The starting design is a helical minibinder of 82 residues directed at the ribosomal silencing factor RsfS from [Eubacterium] brachy.

Target sequence: MNIKETVLFIKEKIEEKKGEDVIIFDIGKKTSIADYMLIASVSNERLLGAVAEYIDDELAELGIHHKNIEGKKESGWILIDYNDIIVNLLTSDMRDKYSIEKIWVDCDRLM

Starting design: MLRIEFFKAISELVQYRDDAPMLRFILRRVEKQGGDPDYNLAEQFYKIFKRFVEKNPLGKEEKELVKKIEELWKKIEEEDEQ

Backbone model:
Amino acid sequence: MNIKETVLFIKEKIEEKKGEDVIIFDIGKKTSIADYMLIASVSNERLLGAVAEYIDDELAELGIHHKNIEGKKESGWILIDYNDIIVNLLTSDMRDKYSIEKIWVDCDRLM
Amino acid sequence: MLRIEFFKAISELVQYRDDAPMLRFILRRVEKQGGDPDYNLAEQFYKIFKRFVEKNPLGKEEKELVKKIEELWKKIEEEDEQ
């Protein structure tokens, strides 16, 4: 799978596990940190941990391994670094709190 | 040098915190690159920093570090206004 197919696969897996409001920004034209920034909501901290683990397991089955993980489910925000793709899972209240989409408003949305 | 000092000051604020994953991710990328980060990355980093500070209670020492970070950012903006 190419990078675009991979980020869309991640979106699909998040939605299978009740993640919501998934947005994918194409950030590669504006910054060198990655190609895509994915942002998704989950309803609570337990589900946040479960979705993060599910993504990690599903991508590992495809030979795709995370480089690093920042944050914890207890903080309401987990960031998974897949090099070209940055996955942000947040509880809905933490997503509303930070409004991190606004940082990337100048970037095209893939989804 | 101002951008390096800016990133280093934010690193001092968040390097052991679990509640700032985006800031820590960006710091890791900058550290790997070496050299002077570009203005667009510094600006994106500053925007994330501002949201973090607005939304999290900070102690006295952290607030003083925030003042230093704001002063560094103001100088970075002034340098780029050319």
């Amino acid at each position: 799978m190419n990078i675009k197919e991979t980020v869309l696969f991640i979106k699909e897996k998040i939605e299978e596990k009740k993640g919501e409001d998934v947005i994918i920004f194409d950030i590669g034209k504006k910054t060198s940190i990655a190609d895509y920034m994915l942002i998704a909501s989950v309803s609570n901290e337990r589900l946040l941990g479960a979705v993060a683990e599910y993504i990690d397991d599903e991508l590992a089955e495809l030979g795709i391994h995370h480089k690093n993980i920042e944050g914890k489910k207890e903080s309401g925000w987990i960031l998974i670094d897949y090099n070209d793709i940055i996955v942000n899972l947040l509880t809905s209240d933490m997503r509303d709190k930070y409004s991190i989409e606004k940082i990337w408003v100048d970037c095209d949305r893939l989804m | 040098m101002l951008r390096i000092e800016f990133f280093k000051a934010i690193s001092e604020l968040v390097q052991y915190r679990d509640d700032a994953p985006m800031l820590r991710f960006i710091l890791r990328r900058v550290e790997k690159q070496g050299g002077d980060p570009d203005y667009n990355l510094a600006e994106q980093f500053y925007k994330i920093f501002k949201r973090f500070v607005e939304k999290n209670p900070l102690g006295k020492e952290e607030k003083e570090l925030v003042k230093k970070i704001e002063e560094l950012w103001k100088k970075i903006e002034e340098e780029d206004e050319q």

Binder helix 2 lies across the target's strands, with Pro21, Met22 and Phe25 on a hydrophobic patch and arginines reaching the acidic Glu70 and Asp81. Helix 3 runs from the target's loop residue Ile33 to its helical residues Lys97, Tyr98, Ile103 and Trp104. All structures and all gains, losses and ties described here are computational estimates, not measurements.

## Step 1: Q44V

Gln44, in binder helix 3, packs on the target's Trp104. The replacement is predicted to improve binding and enters the working design. Valine keeps the contact, and the binder's Met22 now reaches the target's Ile100. A nonpolar side chain probably suits the tryptophan ring better than an amide.

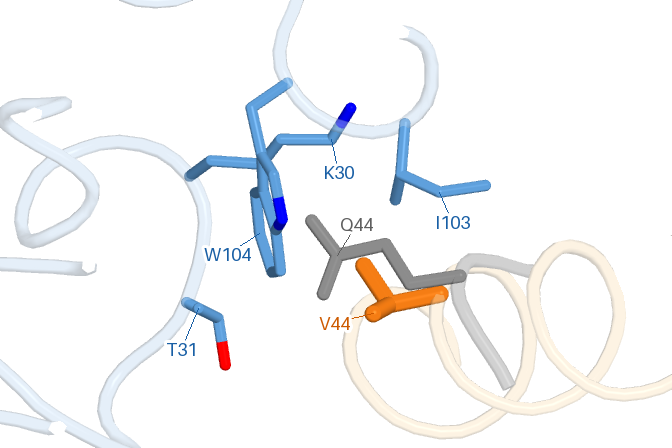
Q44V near target Ile103 and Trp104, with the old side chain gray, the new one orange and target residues blue. Here and below, any dashes link polar atoms that lie close in one sampled model; the text goes by what most predictions agree on, which may be fewer bonds.

## Step 2: R29N/K47F/R51L/K55W

Arg29 pairs with the target's Asp81 and hydrogen-bonds to its Ile33 and Asn83 backbone. Lys47 lies near target Lys30, while Arg51 and Lys55 pack along the Lys97–Ile103 stretch. The variant ranks far lower. All three new hydrophobic residues find packing partners, but Asn29 merely rests on Ile33, so losing the arginine's polar network is a plausible cause.

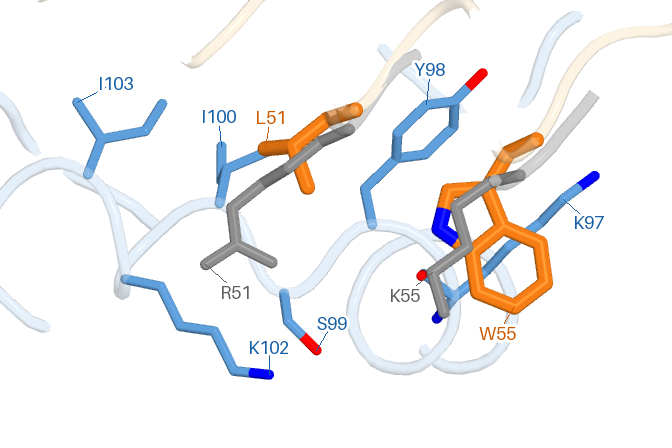
R51L and K55W beside target Lys97, Tyr98, Lys102 and Ile103.

## Step 3: F52M

Phe52, in helix 3, only grazes the target's Tyr98. Predicted binding is essentially unchanged, and phenylalanine stays. Methionine is just as distant, suggesting that neither contributes much directly.

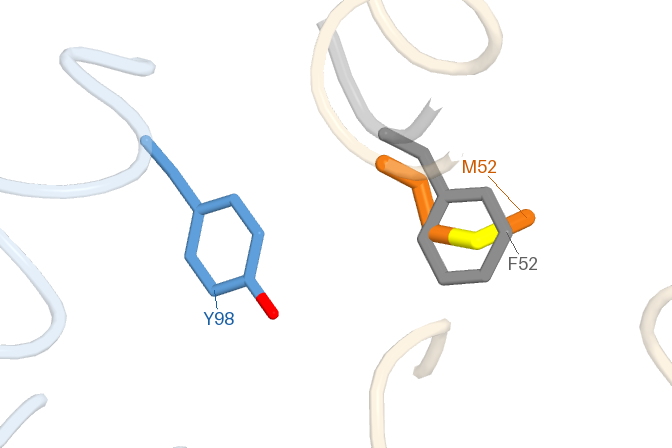
F52M beside target Tyr98.

## Step 4: R28K/R29E/L41A/F52L

Arg28 and Arg29 form salt bridges with the target's Glu70 and Asp81, Leu41 packs on its Ile33, and Phe52 skims its Tyr98. This combination is expected to be a much weaker binder. Lys28 retains its bridge and Leu52 packs on Tyr98, but Glu29 faces Asp81 with like charge and Ala41 falls short of Ile33. Repulsion and lost packing may both contribute.

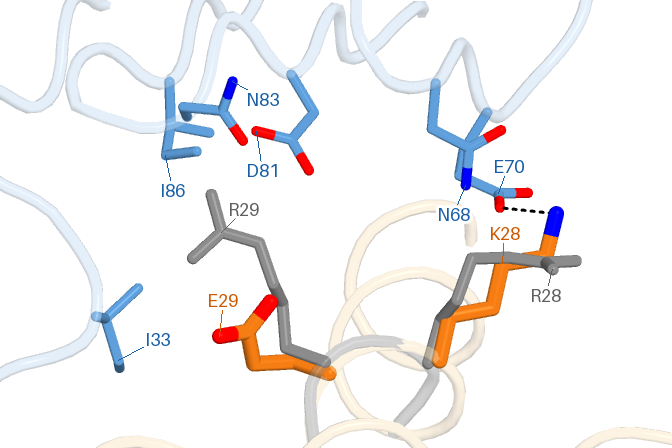
R28K and R29E near target Asn68, Glu70, Asp81 and Asn83.

## Step 5: D18L/L41V/R51V/K55S

Asp18, in a binder loop, pairs with the target's Lys72 and makes a backbone hydrogen bond to its Ser75. Leu41 contacts target Ile33, Arg51 contacts Lys102 and Ile103, and Lys55 contacts Lys97 and Tyr98. By the score, the result is far inferior. The smaller helix 3 residues keep their partners, whereas Leu18 has no stable one. That loss could matter, though it is not isolated here.

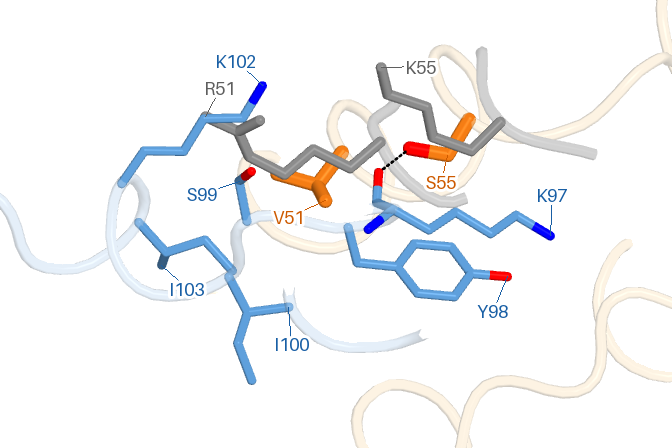
R51V and K55S beside target Lys97, Tyr98, Lys102 and Ile103.

## Step 6: P21M/F25E/R29P/F52I

Pro21 sits on the target's Glu70 and Trp77, and Phe25 on its Ile33, Leu79, Asp81 and Ile86. Arg29 also engages Asp81, while Phe52 is peripheral. The variant ranks much lower, and its placement is too uncertain to assign contacts. On general grounds, Glu25 could repel Asp81 and Pro29 could disrupt helix 2.

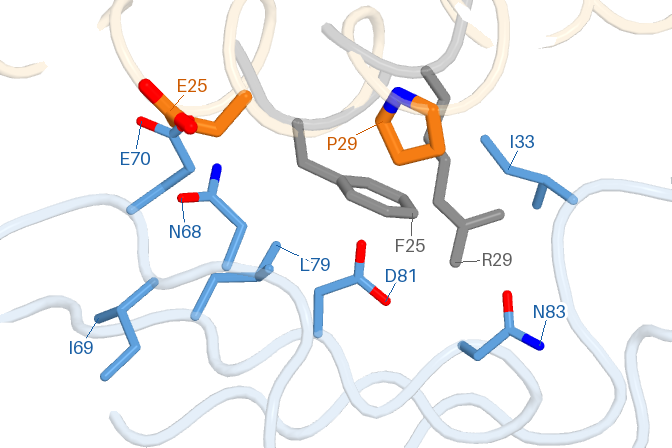
F25E and R29P, laid onto the earlier design's pose, near target Ile33, Leu79 and Asp81.

## Step 7: R24A

Arg24, in helix 2, packs on the target's Glu70 and forms a salt bridge with it. The rank hardly moves, and arginine is retained. Alanine preserves only the packing. The bridge appears dispensable, perhaps because the binder's Arg28 also pairs with Glu70.

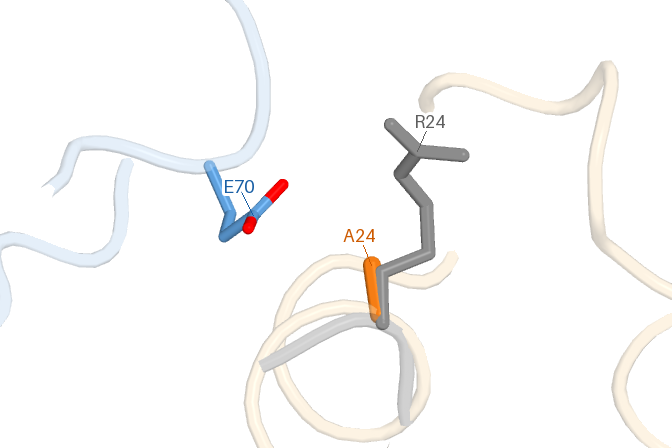
R24A beside target Glu70.

## Step 8: F25R/K32E/I48V/K55A

Phe25 covers the target's Ile33, Leu79, Asp81 and Ile86, and Lys32 has no stable partner. Ile48 packs on target Ile100 and Ile103, and Lys55 on Lys97 and Tyr98. The variant is expected to be a stronger binder, and all four replacements join the working design.

Arg25 still packs on Leu79 and Ile86, but also hydrogen-bonds to the Ile33 and Asn83 backbone and takes over the Asp81 salt bridge from Arg29. Its aliphatic stem and charged tip seem well matched to this mixed surface. Glu32 pairs with the target's Lys67, while Val48 and Ala55 preserve the earlier packing. No single replacement can be credited.

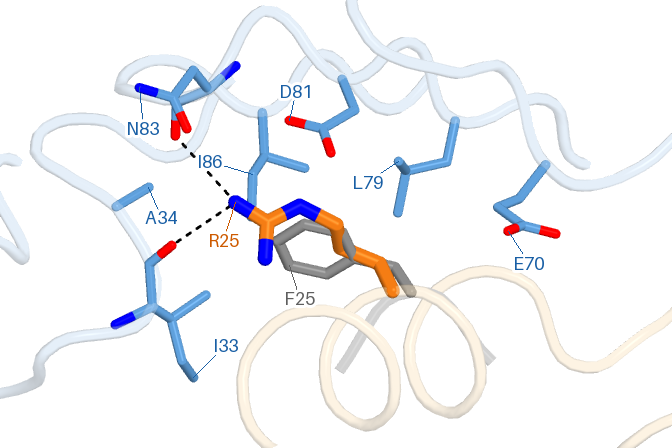
F25R among target Ile33, Leu79, Asp81, Asn83 and Ile86.

## Step 9: M22H/N40E/F52I/N56L

Met22 packs on the target's Met37, Trp77 and Ile100, and Asn56 hydrogen-bonds to its Tyr98. Asn40 and Phe52 just brush target Lys30 and Tyr98, respectively. Together the replacements are predicted to impair binding severely. Ile52 gains packing on Trp77 and Tyr98, but His22 misses Ile100 and Leu56 loses the hydrogen bond. A polar ring may fit poorly where methionine lay.

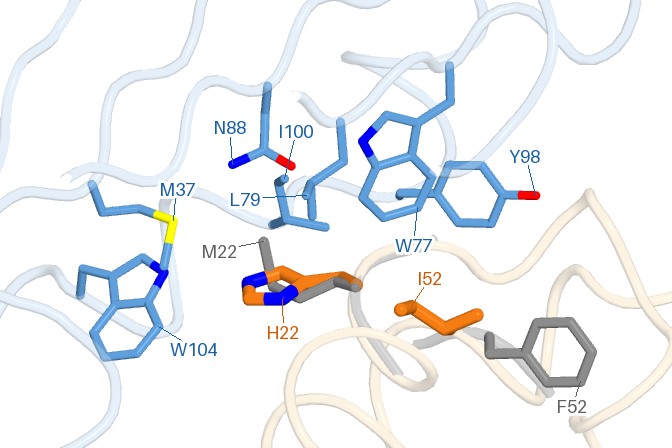
M22H and F52I near target Met37, Trp77, Tyr98 and Ile100.

## Step 10: R25E/R28L/E32D/N56D

Arg25, Arg28 and Glu32 form salt bridges with the target's Asp81, Glu70 and Lys67, respectively, and Asn56 bonds to its Tyr98. The design ranks far below the working design. Asp32 keeps its bridge and Asp56 adds one to target Lys97, but Leu28 cannot pair with Glu70, and Glu25 lies close to both target acids. Charge mismatch is a likely contributor.

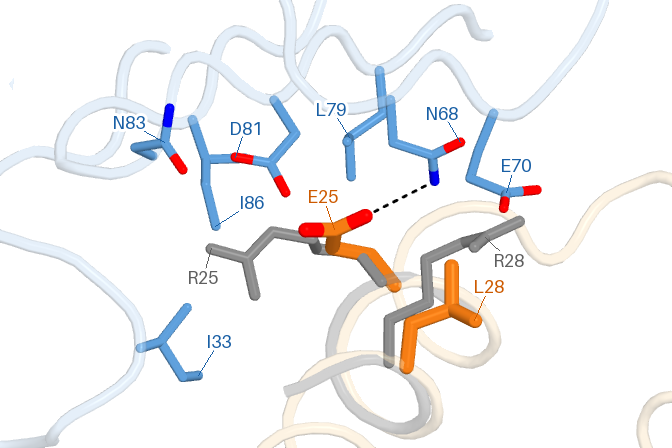
R25E and R28L near target Asn68, Glu70 and Asp81.

## Step 11: N56D

Asn56, in the loop after helix 3, hydrogen-bonds to the target's Tyr98. Taken alone, this replacement is inferior by the score. Aspartate keeps that bond and pairs with target Lys97, while the binder's distant Asp18 loses its contacts. Asp18 also loses contacts without penalty in steps 3 and 7, so the cause remains unclear.

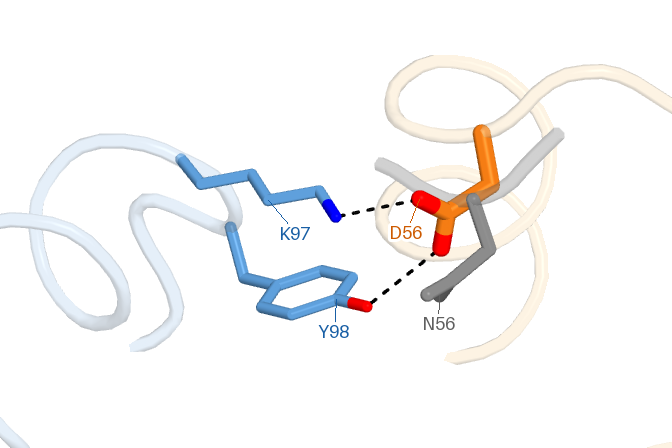
N56D beside target Lys97 and Tyr98.

## Step 12: A55L

Ala55 packs on the target's Lys97 and Tyr98 and makes a backbone hydrogen bond to Lys97. A weaker binder is expected. Leucine packs on both, but that bond disappears, as do backbone bonds from the binder's Asp18 and Asp19. The branched side chain may shift how the binder sits.

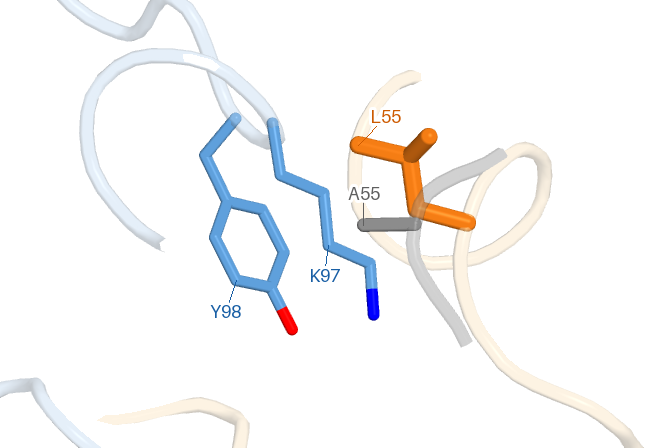
A55L beside target Lys97 and Tyr98.

## Step 13: D18W

Asp18 packs and pairs with the target's Lys72 and bonds through the backbone to its Ser75. The replacement is predicted to impair binding. Tryptophan scarcely reaches target Gly71 and Ser75, and the binder's Ala55 loses its backbone bond. A bulky, uncharged ring apparently gains little on this polar edge.

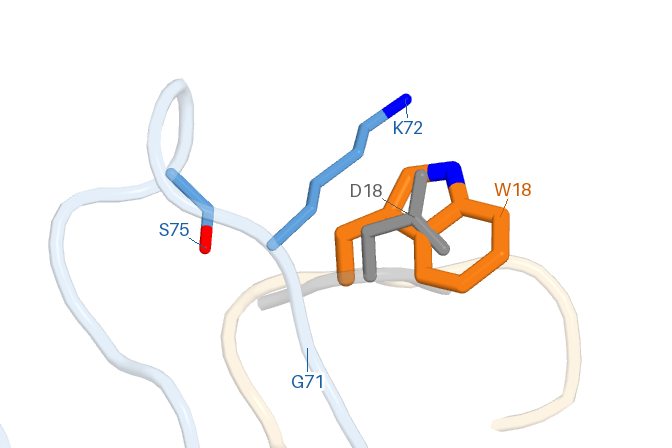
D18W near target Gly71, Lys72 and Ser75.

## Step 14: D18E

Asp18 again starts out engaged with the target's Lys72 and Ser75. The variant ranks about level, and aspartate remains. Glutamate packs on Lys72 without the salt bridge or backbone bond, suggesting that an acidic side chain suffices without those exact contacts.

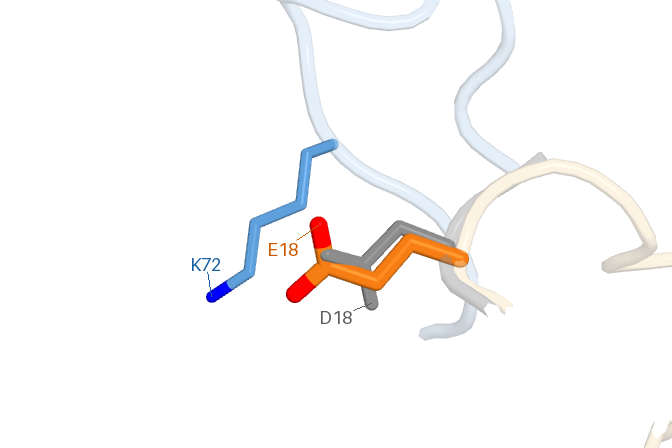
D18E beside target Lys72.

## Step 15: D18E/R25H/F52N/A55G

Asp18 pairs with the target's Lys72 and Arg25 with its Asp81. Phe52 grazes target Tyr98, and Ala55 packs on Lys97 and Tyr98. This set is markedly inferior by the score. His25 retains packing but loses the salt bridge and hydrogen bonds, while Glu18, Asn52 and Gly55 make only marginal contact. Since D18E alone is neutral, the other replacements are the likelier causes.

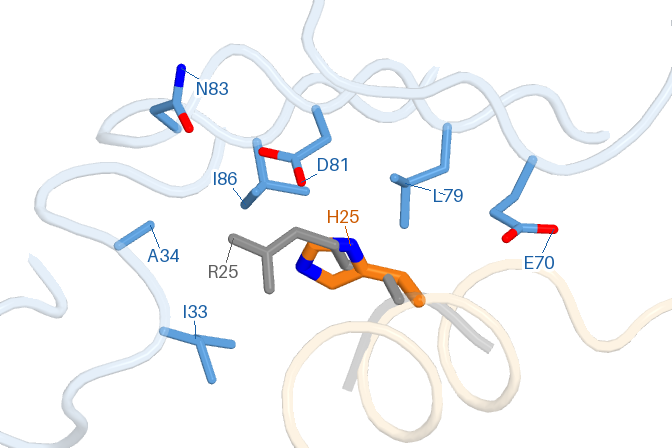
R25H among target Ile33, Leu79, Asp81, Asn83 and Ile86.

## Step 16: E32L/N40H/K47L/A55G

Glu32 pairs with the target's Lys67, Asn40 skims its Lys30, Lys47 packs on its Ile103, and Ala55 rests on its Lys97 and Tyr98. Predicted binding is greatly impaired. Leu32 finds no stable partner, His40 and Leu47 hardly reach the target, and Gly55 keeps only the backbone bond. The losses probably add up, and glycine may also destabilize helix 3.

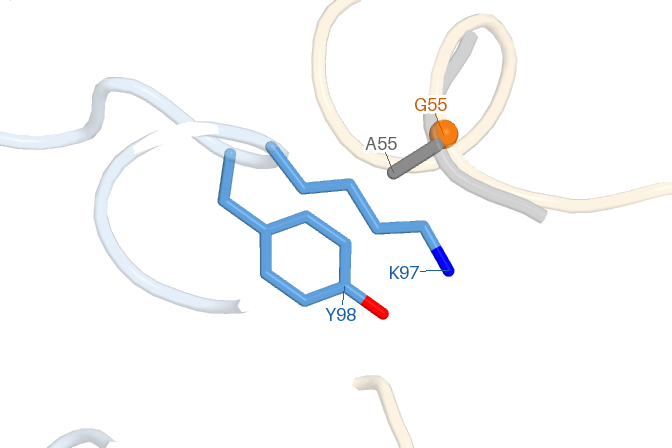
A55G beside target Lys97 and Tyr98.

## The final design and the target's preferences

The best design is that of step 8, carrying F25R/K32E/Q44V/I48V/K55A. It ranks far higher than the start, and its interface is predicted with confidence.

Final design: MLRIEFFKAISELVQYRDDAPMLRRILRRVEEQGGDPDYNLAEVFYKVFKRFVEANPLGKEEKELVKKIEELWKKIEEEDEQ

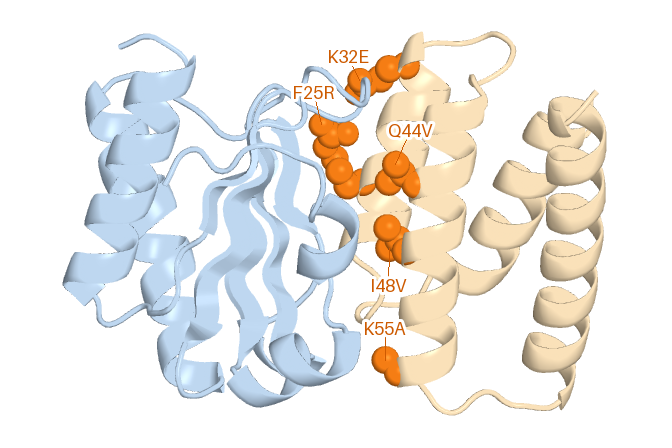
The final complex, with the target pale blue, the binder pale orange and side chains that differ from the start as orange spheres.

Along binder helix 2, the predictions favor complementary charge: arginines at 25, 28 and 29 facing the target's Glu70, Asp81 and Ile33 loop, and glutamate at 32 facing its Lys67. This evidence comes from combined replacements, whereas Arg24 alone proves dispensable.

They also favor nonpolar packing, with binder Pro21 and Met22 on the target's Trp77, Leu41 on its Ile33, and valines at 44 and 48 against its Ile100, Ile103 and Trp104. Of these, only Val44 has an isolated predicted benefit. At the edges, the preference is for an acid at binder position 18, alanine at 55 and asparagine at 56, while 52 accepts phenylalanine or methionine.

The predictions argue against tryptophan at 18, leucine at 55 and aspartate at 56, even though the last adds a salt bridge. Less directly, they discourage acids at 25 or 29, proline at 29 and glycine at 55.